The starting design is a 124-residue nanobody that sits against the helices, strands and loops of Ribonuclease P protein component 4.

Starting design: QVQLVESGGGSVQAGGSLRLSCAASGSSFFFGAVAWFRQAPGKGREGVAVISEGTYYADAVKGRFTISQDNAKNTLYLQMNSLKPEDTAMYYCAAIPMVISESYFSGYKLYLYWGQGTQVTVSS

Target: MIHRNQDPKLQQIARERIDILFREAKLNPEYANRYVFLARKIAMKLNVKIPKEYKMRYCHNCYKYFTSKNVSIRTNAKTKAVEYRCKACGHANRYGYAREKV

In silico complex, binder last:
């Protein structure tokens, strides 16, 4: 008997639902935090990963969806990184600079 | 996997118009910012226009270029009017998941996804 969090068919459905939730979060800003919550709940329940691209759209401490109004952006030339500081919880979400495209 | 593909480049005489297109492969829904950059031979890559929660333009193109987006088609456009020889460059479509503000308009190193570019040549 395969447990739900090990069933490949359920995991595929979970990934599809996560994609839909992040599409809806972009289209519906007033519900975006709820959609991030639901996506995280599905990912934990079905043991699937949220793609990195989706993880970059929300704070990793308080899980609020980023807008230009709820984050402070700073670059650090010394560490070659950008810092997205969440205004709600104060957490600094750090991302390294992207490589030049070849 | 995210892919960006530019089209619409070409040769035109000064004063002419071109419209560039950038198609995204089904992943533009999570983009917080989409942009056009350009690079002339021997020069650095510079920002042209950006859509995030606001729309931003380089001073050199204000009033002549218009960036727009069709979410239903996952397509980014750059309408280029009153073209000048100085606009000659390889034009790149770019995107990142995060939002940006106007103060980071020129930060091309922030952008994670890039197209291969489309050449625009404006002759006198």
């Amino acid at each position: 008997m395969i447990h739900r969090n090990q069933d490949p068919k359920l995991q595929q459905i979970a990934r599809e639902r996560i994609d839909i939730l992040f599409r809806e979060a972009k289209l519906n800003p007033e519900y975006a935090n709820r959609y991030v919550f639901l996506a995280r709940k599905i990912a934990m329940k079905l043991n699937v990963k949220i793609p990195k691209e989706y993880k970059m759209r929300y704070c990793h401490n308080c899980y609020k969806y980023f807008t230009s109004k709820n984050v402070s952006i700073r670059t650090n030339a010394k560490t070659k990184a950008v810092e997205y500081r969440c205004k709600a919880c104060g957490h600094a979400n750090r991302y390294g600079y992207a490589r030049e495209k070849v | 996997q995210v892919q960006l593909v530019e089209s619409g480049g070409g040769s035109v005489q000064a004063g002419g118009s071109l419209r560039l297109s950038c198609a995204a492969s089904g992943s533009s829904f999570f983009f917080g910012a989409v942009a056009w950059f350009r690079q002339a031979p021997g020069k650095g890559r510079e920002g042209v226009a950006v859509i995030s929660e606001g729309t931003y333009y380089a001073d050199a193109v204000k009033g002549r270029f218009t960036i727009s987006q069709d979410n239903a088609k996952n397509t980014l456009y750059l309408q280029m009017n009153s073209l000048k020889p100085e606009d000659t460059a390889m034009y790149y479509c770019a995107a990142i998941p995060m939002v940006i503000s106007e103060s980071y308009f020129s930060g091309y190193k922030l952008y994670l996804y890039w197209g291969q570019g489309t050449q625009v040549t404006v002759s006198s």

Every structure here is modelled, and computation rather than experiment decides whether binding rises, falls or holds. Each chain is numbered sequentially, with no antibody scheme, and residues belong to the binder unless assigned to the target.

In CDR1, F29, F30 and F31 meet the target's helical R23, K26, E53, Y54 and R57. In CDR2, the binder's own E53 hydrogen-bonds to target S68. CDR3 lays M98, Y104, L110 and L112 across a largely hydrophobic surface that includes target M56, I73, V82, Y84 and Y95. Each design is made from the best so far, the incumbent, and compared with it.

Swap in G54S+L112F and the predicted result is a stronger binder. F112 keeps the leucine's contacts with target M56 and A98, while position 54 has no lasting contact. The larger ring may cover this patch better, although neither mutation is tested alone. Both enter the incumbent.

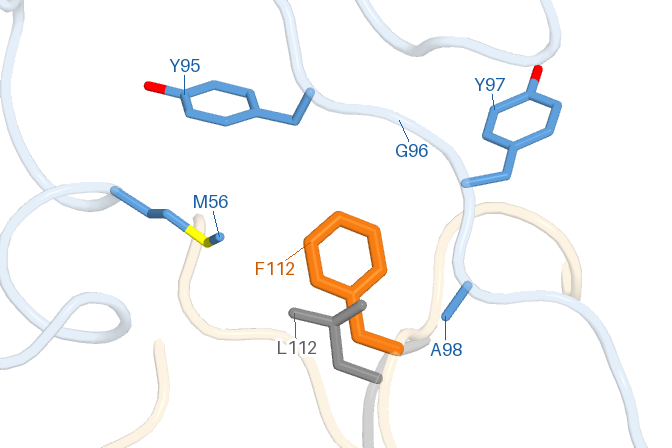
L112F near target M56 and A98, with the old side chain gray, the new one orange and target residues blue. Here and below, any dashes link polar atoms that lie close in one sampled model; the discussion ignores those that don't recur across predictions.

E53D+M98L probably makes no difference to predicted binding. The shorter D53 loses the hydrogen bonds to target S68, while L98 trades target M56 and Y95 for R57, F66, V71 and I73. Gains may offset losses, and the incumbent stays.

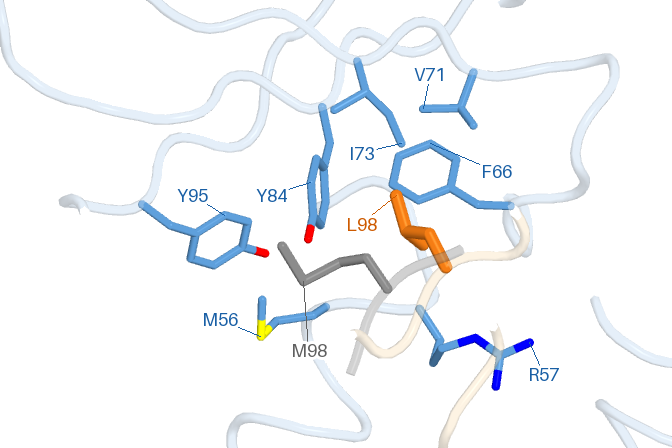
M98L among target M56, F66, V71 and Y84.

Introduced into the incumbent, F31E+M98I+V99S is computed to be roughly neutral. The binder shifts, and E31 lies against target K26 and R57, whose charges suit a carboxylate. I98 keeps hydrophobic partners, but S99 loses the backbone hydrogen bond to target Y84. Nothing is carried forward.

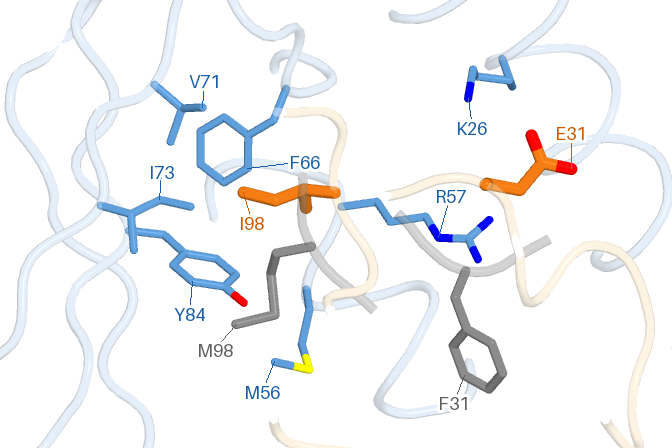
M98I and F31E with target K26, R57, F66 and Y84.

If the incumbent receives F31S+A33S+V99A, it is expected to bind far less strongly. The pose moves, and although S31 hydrogen-bonds to target R57, backbone bonds vanish between F30 and target R57 and between position 99 and target Y84. Smaller side chains at 31 and 99 may support the loops poorly.

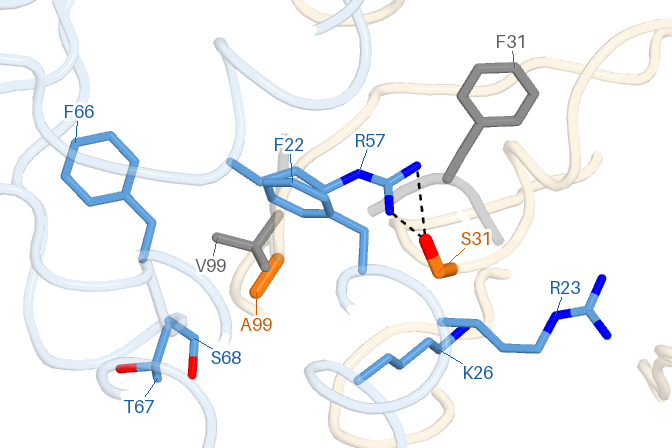
V99A and F31S with target K26, R57, T67 and S68.

In the M98Q+S101R+Y113V variant, modelled binding is far weaker than in the incumbent. No reliable pose emerges, so only the old contacts offer clues. Glutamine brings a polar amide to where methionine met target M56, Y84 and Y95, and valine cannot reproduce Y113's hydrogen bond to target E53.

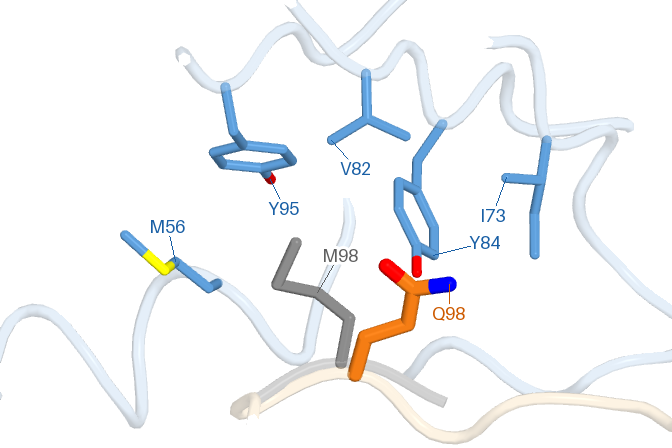
M98Q overlaid on the incumbent's pose, near target M56, Y84 and Y95.

With F29I+F31L, the nanobody is predicted to bind less readily. Both new side chains find partners, I29 at target E53 and L31 at target F22, K26 and Y54. Between them, however, F30 loses target R23 and its backbone bond to target R57, which may outweigh the gains.

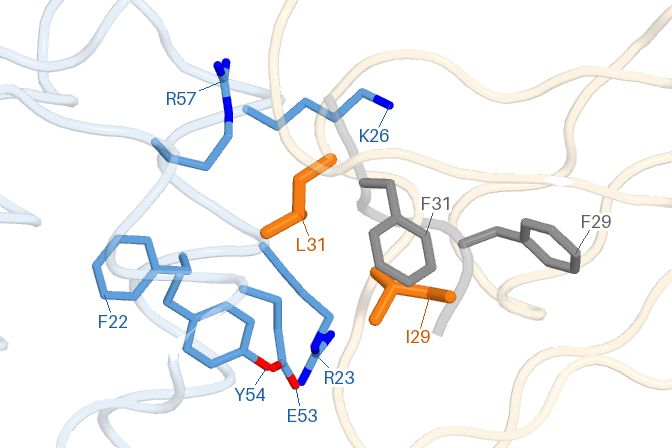
F31L and F29I with target F22, K26, E53 and Y54.

Swap in Y104F+L110E and the computed binding ends up far weaker, with no dependable placement. Position 104 loses its hydroxyl, the likely source of its hydrogen bond to the backbone of target I73. Glutamate puts a charge where leucine touched target V82, plausibly a costly burial.

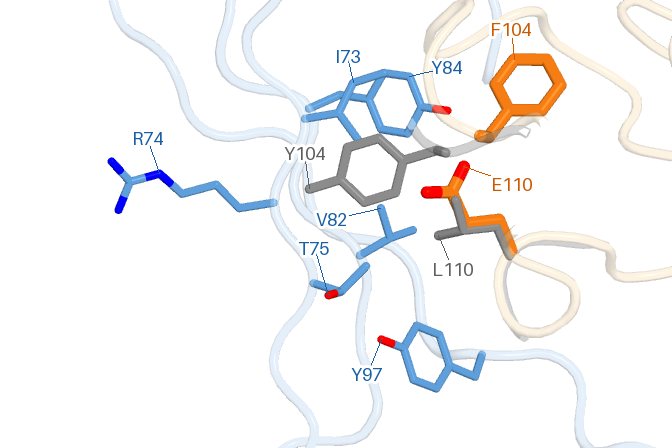
L110E and Y104F overlaid on the incumbent's pose, near target I73, T75 and V82.

F31D+I100L+K109P probably impairs binding severely, by prediction. The complex cannot be modelled with confidence, and the old contacts explain little: I100 and K109 only grazed the target, and F31 bonded to target K26 through its backbone. Proline might distort CDR3.

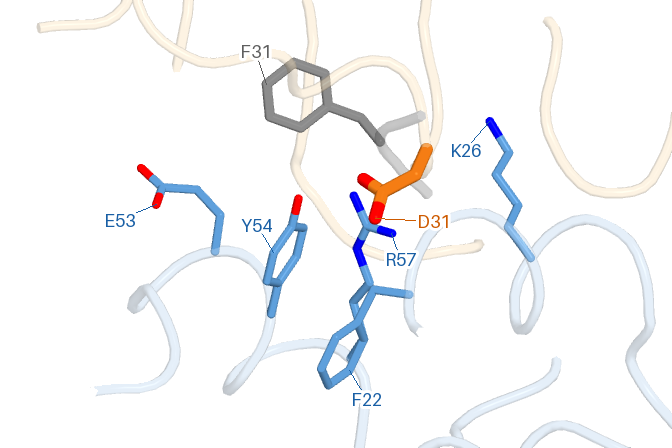
F31D overlaid on the incumbent's pose, near target F22, K26 and R57.

Introduced together, F30H+F31W+F112I is a predicted setback for binding. W31 preserves the backbone bond to target K26, but H30 gives up target R23 and R57, and I112 keeps target M56 while losing A98. Reduced contact in either loop could be responsible.

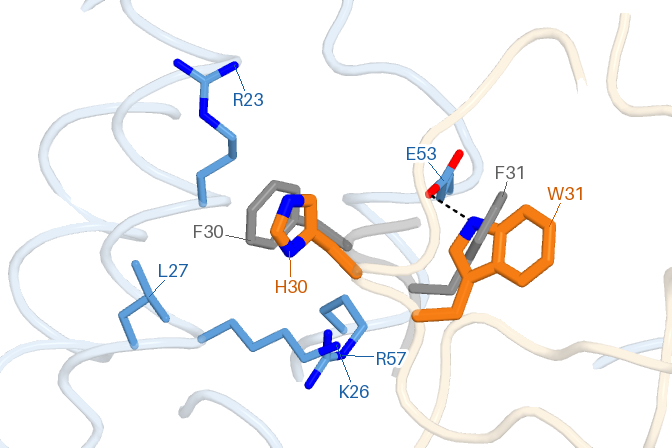
F30H and F31W with target R23, K26 and R57.

If the incumbent takes S27H+I96V+Y104D, it is expected to bind more strongly. The contacts do not readily say why: H27 has no stable partner, V96 only brushes target Y84, and D104 surrenders the tyrosine's hold on target I73 and T75. The benefit may come from a shifted pose, in which F29 reaches target R23 and K26. This design becomes the incumbent.

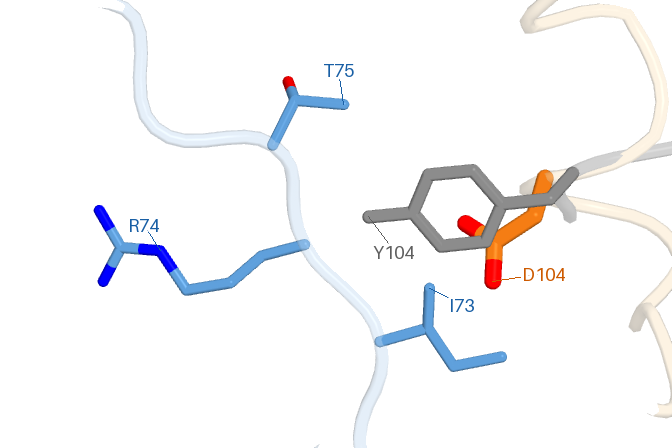
Y104D beside target I73, R74 and T75.

In the F29L+M98L variant, the modelled association is weaker than in the new incumbent. L29 lets go of target R23, K26 and Y54, whereas L98 still rests on target Y84 and exchanges target F66 for M56 and Y95. Since M98L appeared earlier in a neutral design, suspicion falls on F29L, without proof.

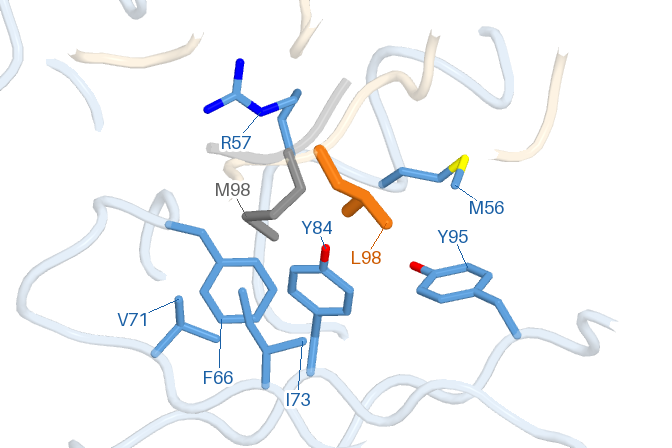
M98L among target M56, F66, Y84 and Y95.

Carrying E53D+F112K, the nanobody is predicted to bind about as before. This time D53 keeps the hydrogen bonds to target S68. K112 largely abandons target M56, V82 and Y95, but M98 picks up target M56, perhaps compensating. The incumbent is unchanged.

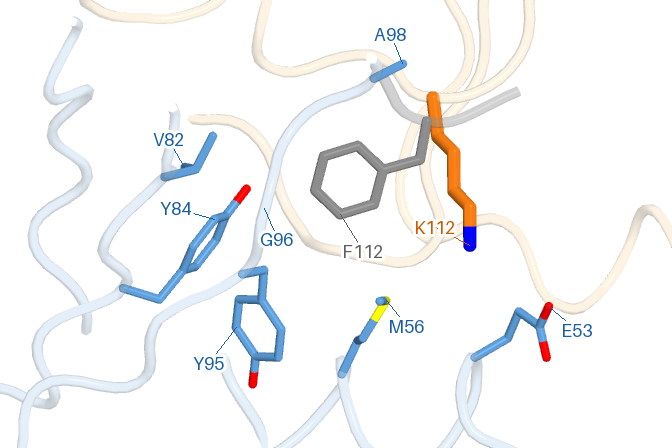
F112K near target E53, M56, V82 and Y95.

Swap in E53R+Y111D+F112W and the prediction is a far weaker binder with no trustworthy pose. Arginine reverses the charge of the residue bonded to target S68, and tryptophan may crowd target M56, V82 and Y95. Y111 had little target contact, though it could help shape its loop.

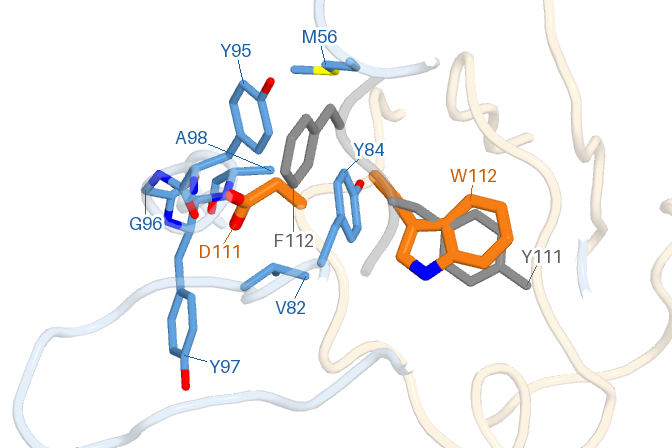
F112W and Y111D overlaid on the incumbent's pose, near target M56, Y95 and A98.

F30I+G32P probably weakens binding in the model. Position 30 moves from target E53 and Y54 to target R23 and K26, and P32 meets target R57. Both F29 and F31 lose backbone hydrogen bonds to target K26, suggesting that CDR1 is rearranged unfavorably.

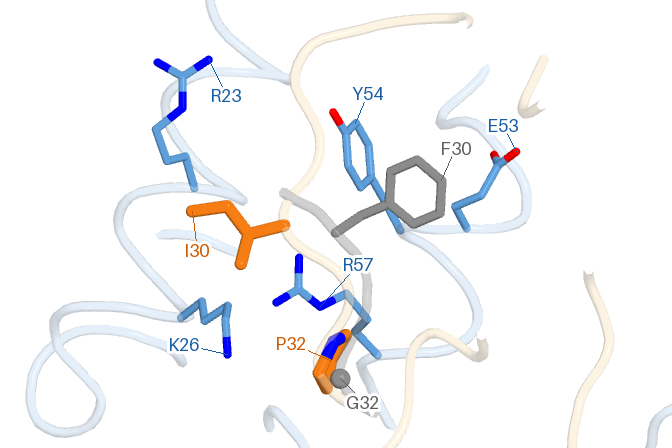
F30I and G32P with target R23, K26, Y54 and R57.

Introduced into the incumbent, F30Y+F112H lowers computed binding. Y30 gains a hydrogen bond to target R23, while H112 leaves target M56, V82 and Y95 to bond with target K52. Lysine also lost this packing, in a neutral design, so that loss may not be the whole explanation.

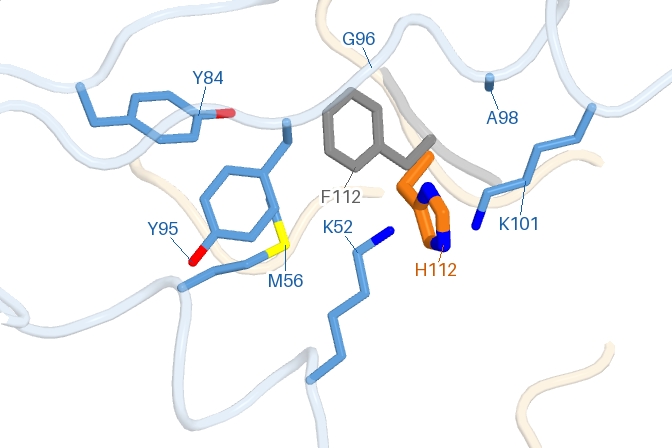
F112H near target K52, M56 and Y95.

If the incumbent is given G32Y+G107R, it is expected to hold the target more tightly. Two glycines with little or no contact become working side chains: Y32 lies against target E53, and R107 hydrogen-bonds to target T75. F30 also takes over target R23 and K26 from F29. Either mutation may supply the gain, and both join the incumbent.

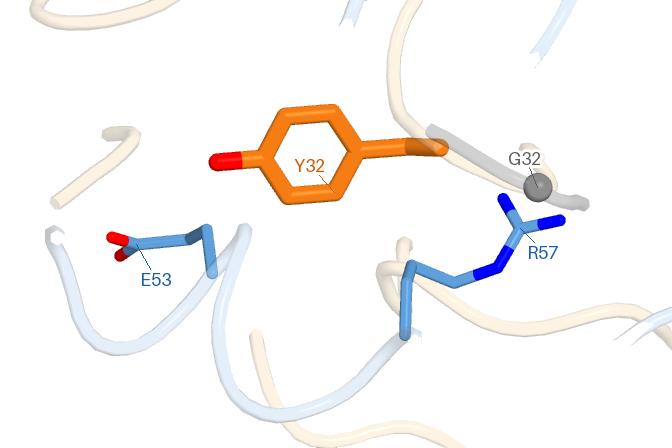
G32Y beside target E53 and R57.

In the F31S+M98I+Y108P variant, predicted binding is far weaker. The incumbent's F31 nestles against target F22, R23 and Y54, and serine replaces all this with a hydrogen bond to target R57. I98 retains target F66 and Y84 but loses R57 and I73. Lost packing is a plausible cause, and P108 may also constrain CDR3.

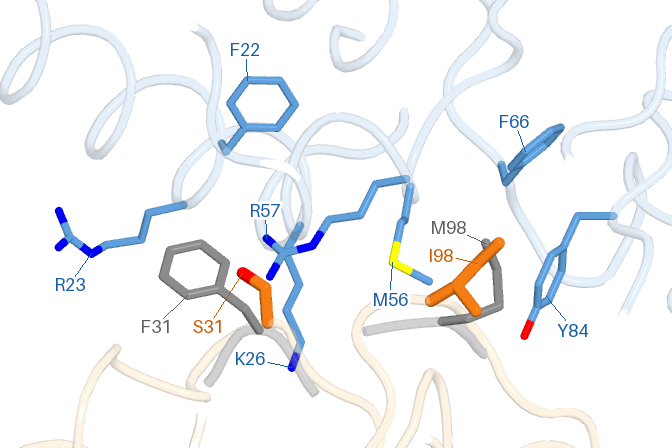
M98I and F31S with target F22, R23, R57, F66 and Y84.

With F31I+L110H, the modelled nanobody binds less readily. I31 slips away from target F22 and R23, and H110 keeps target I73 but loses V82. The hydrogen bonds that H27, R107 and Y113 made to the target also disappear, suggesting a poorer fit across the interface.

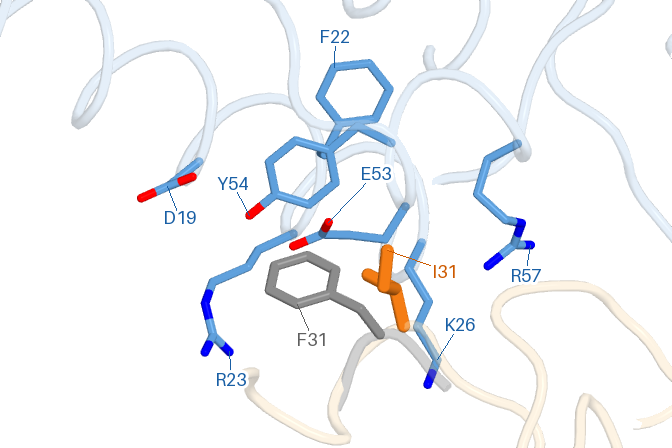
F31I near target F22, R23, E53 and Y54.

The best design overall is therefore S27H+G32Y+G54S+I96V+Y104D+G107R+L112F. It is predicted to bind far better than the starting design, through a confidently modelled interface.

Final design: QVQLVESGGGSVQAGGSLRLSCAASGHSFFFYAVAWFRQAPGKGREGVAVISESTYYADAVKGRFTISQDNAKNTLYLQMNSLKPEDTAMYYCAAVPMVISESDFSRYKLYFYWGQGTQVTVSS

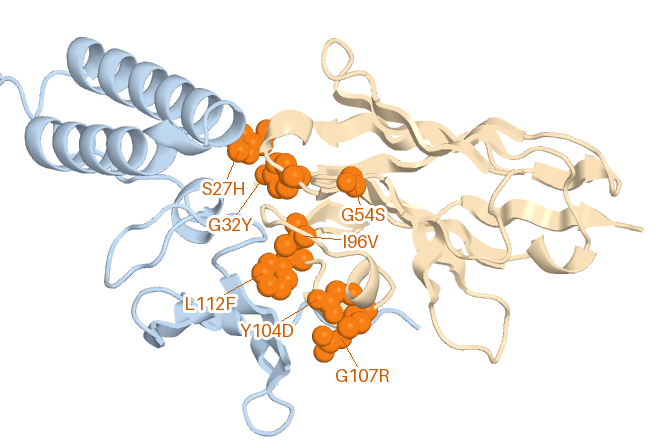
The final complex, with the target pale blue, the binder pale orange and the mutated side chains as orange spheres.

Against this target's helices, the predictions favor an aromatic CDR1: F30 on target R23, K26 and L27, F31 on target F22, R23 and Y54, and Y32 on target E53, with H27 bonding to target Y54. In CDR3 they favor hydrophobic side chains, with M98 reaching target F66, I73 and Y84, L110 covering target I73 and V82, and F112 meeting target M56, V82 and Y95. Around these belong hydrogen-bonding groups: binder E53 for target S68, R107 for target T75 and Y113 for target E53. Position 104 needs no ring, and E31 and K112 each appear in a neutral design.

The predictions disfavor designs with serine or aspartate at 31, replacements for F29 or F30, polar residues at 98 or 110, arginine at 53, or new prolines in the binding loops. Because every mutation is tested alongside others, these cautions apply most firmly to the combinations tried.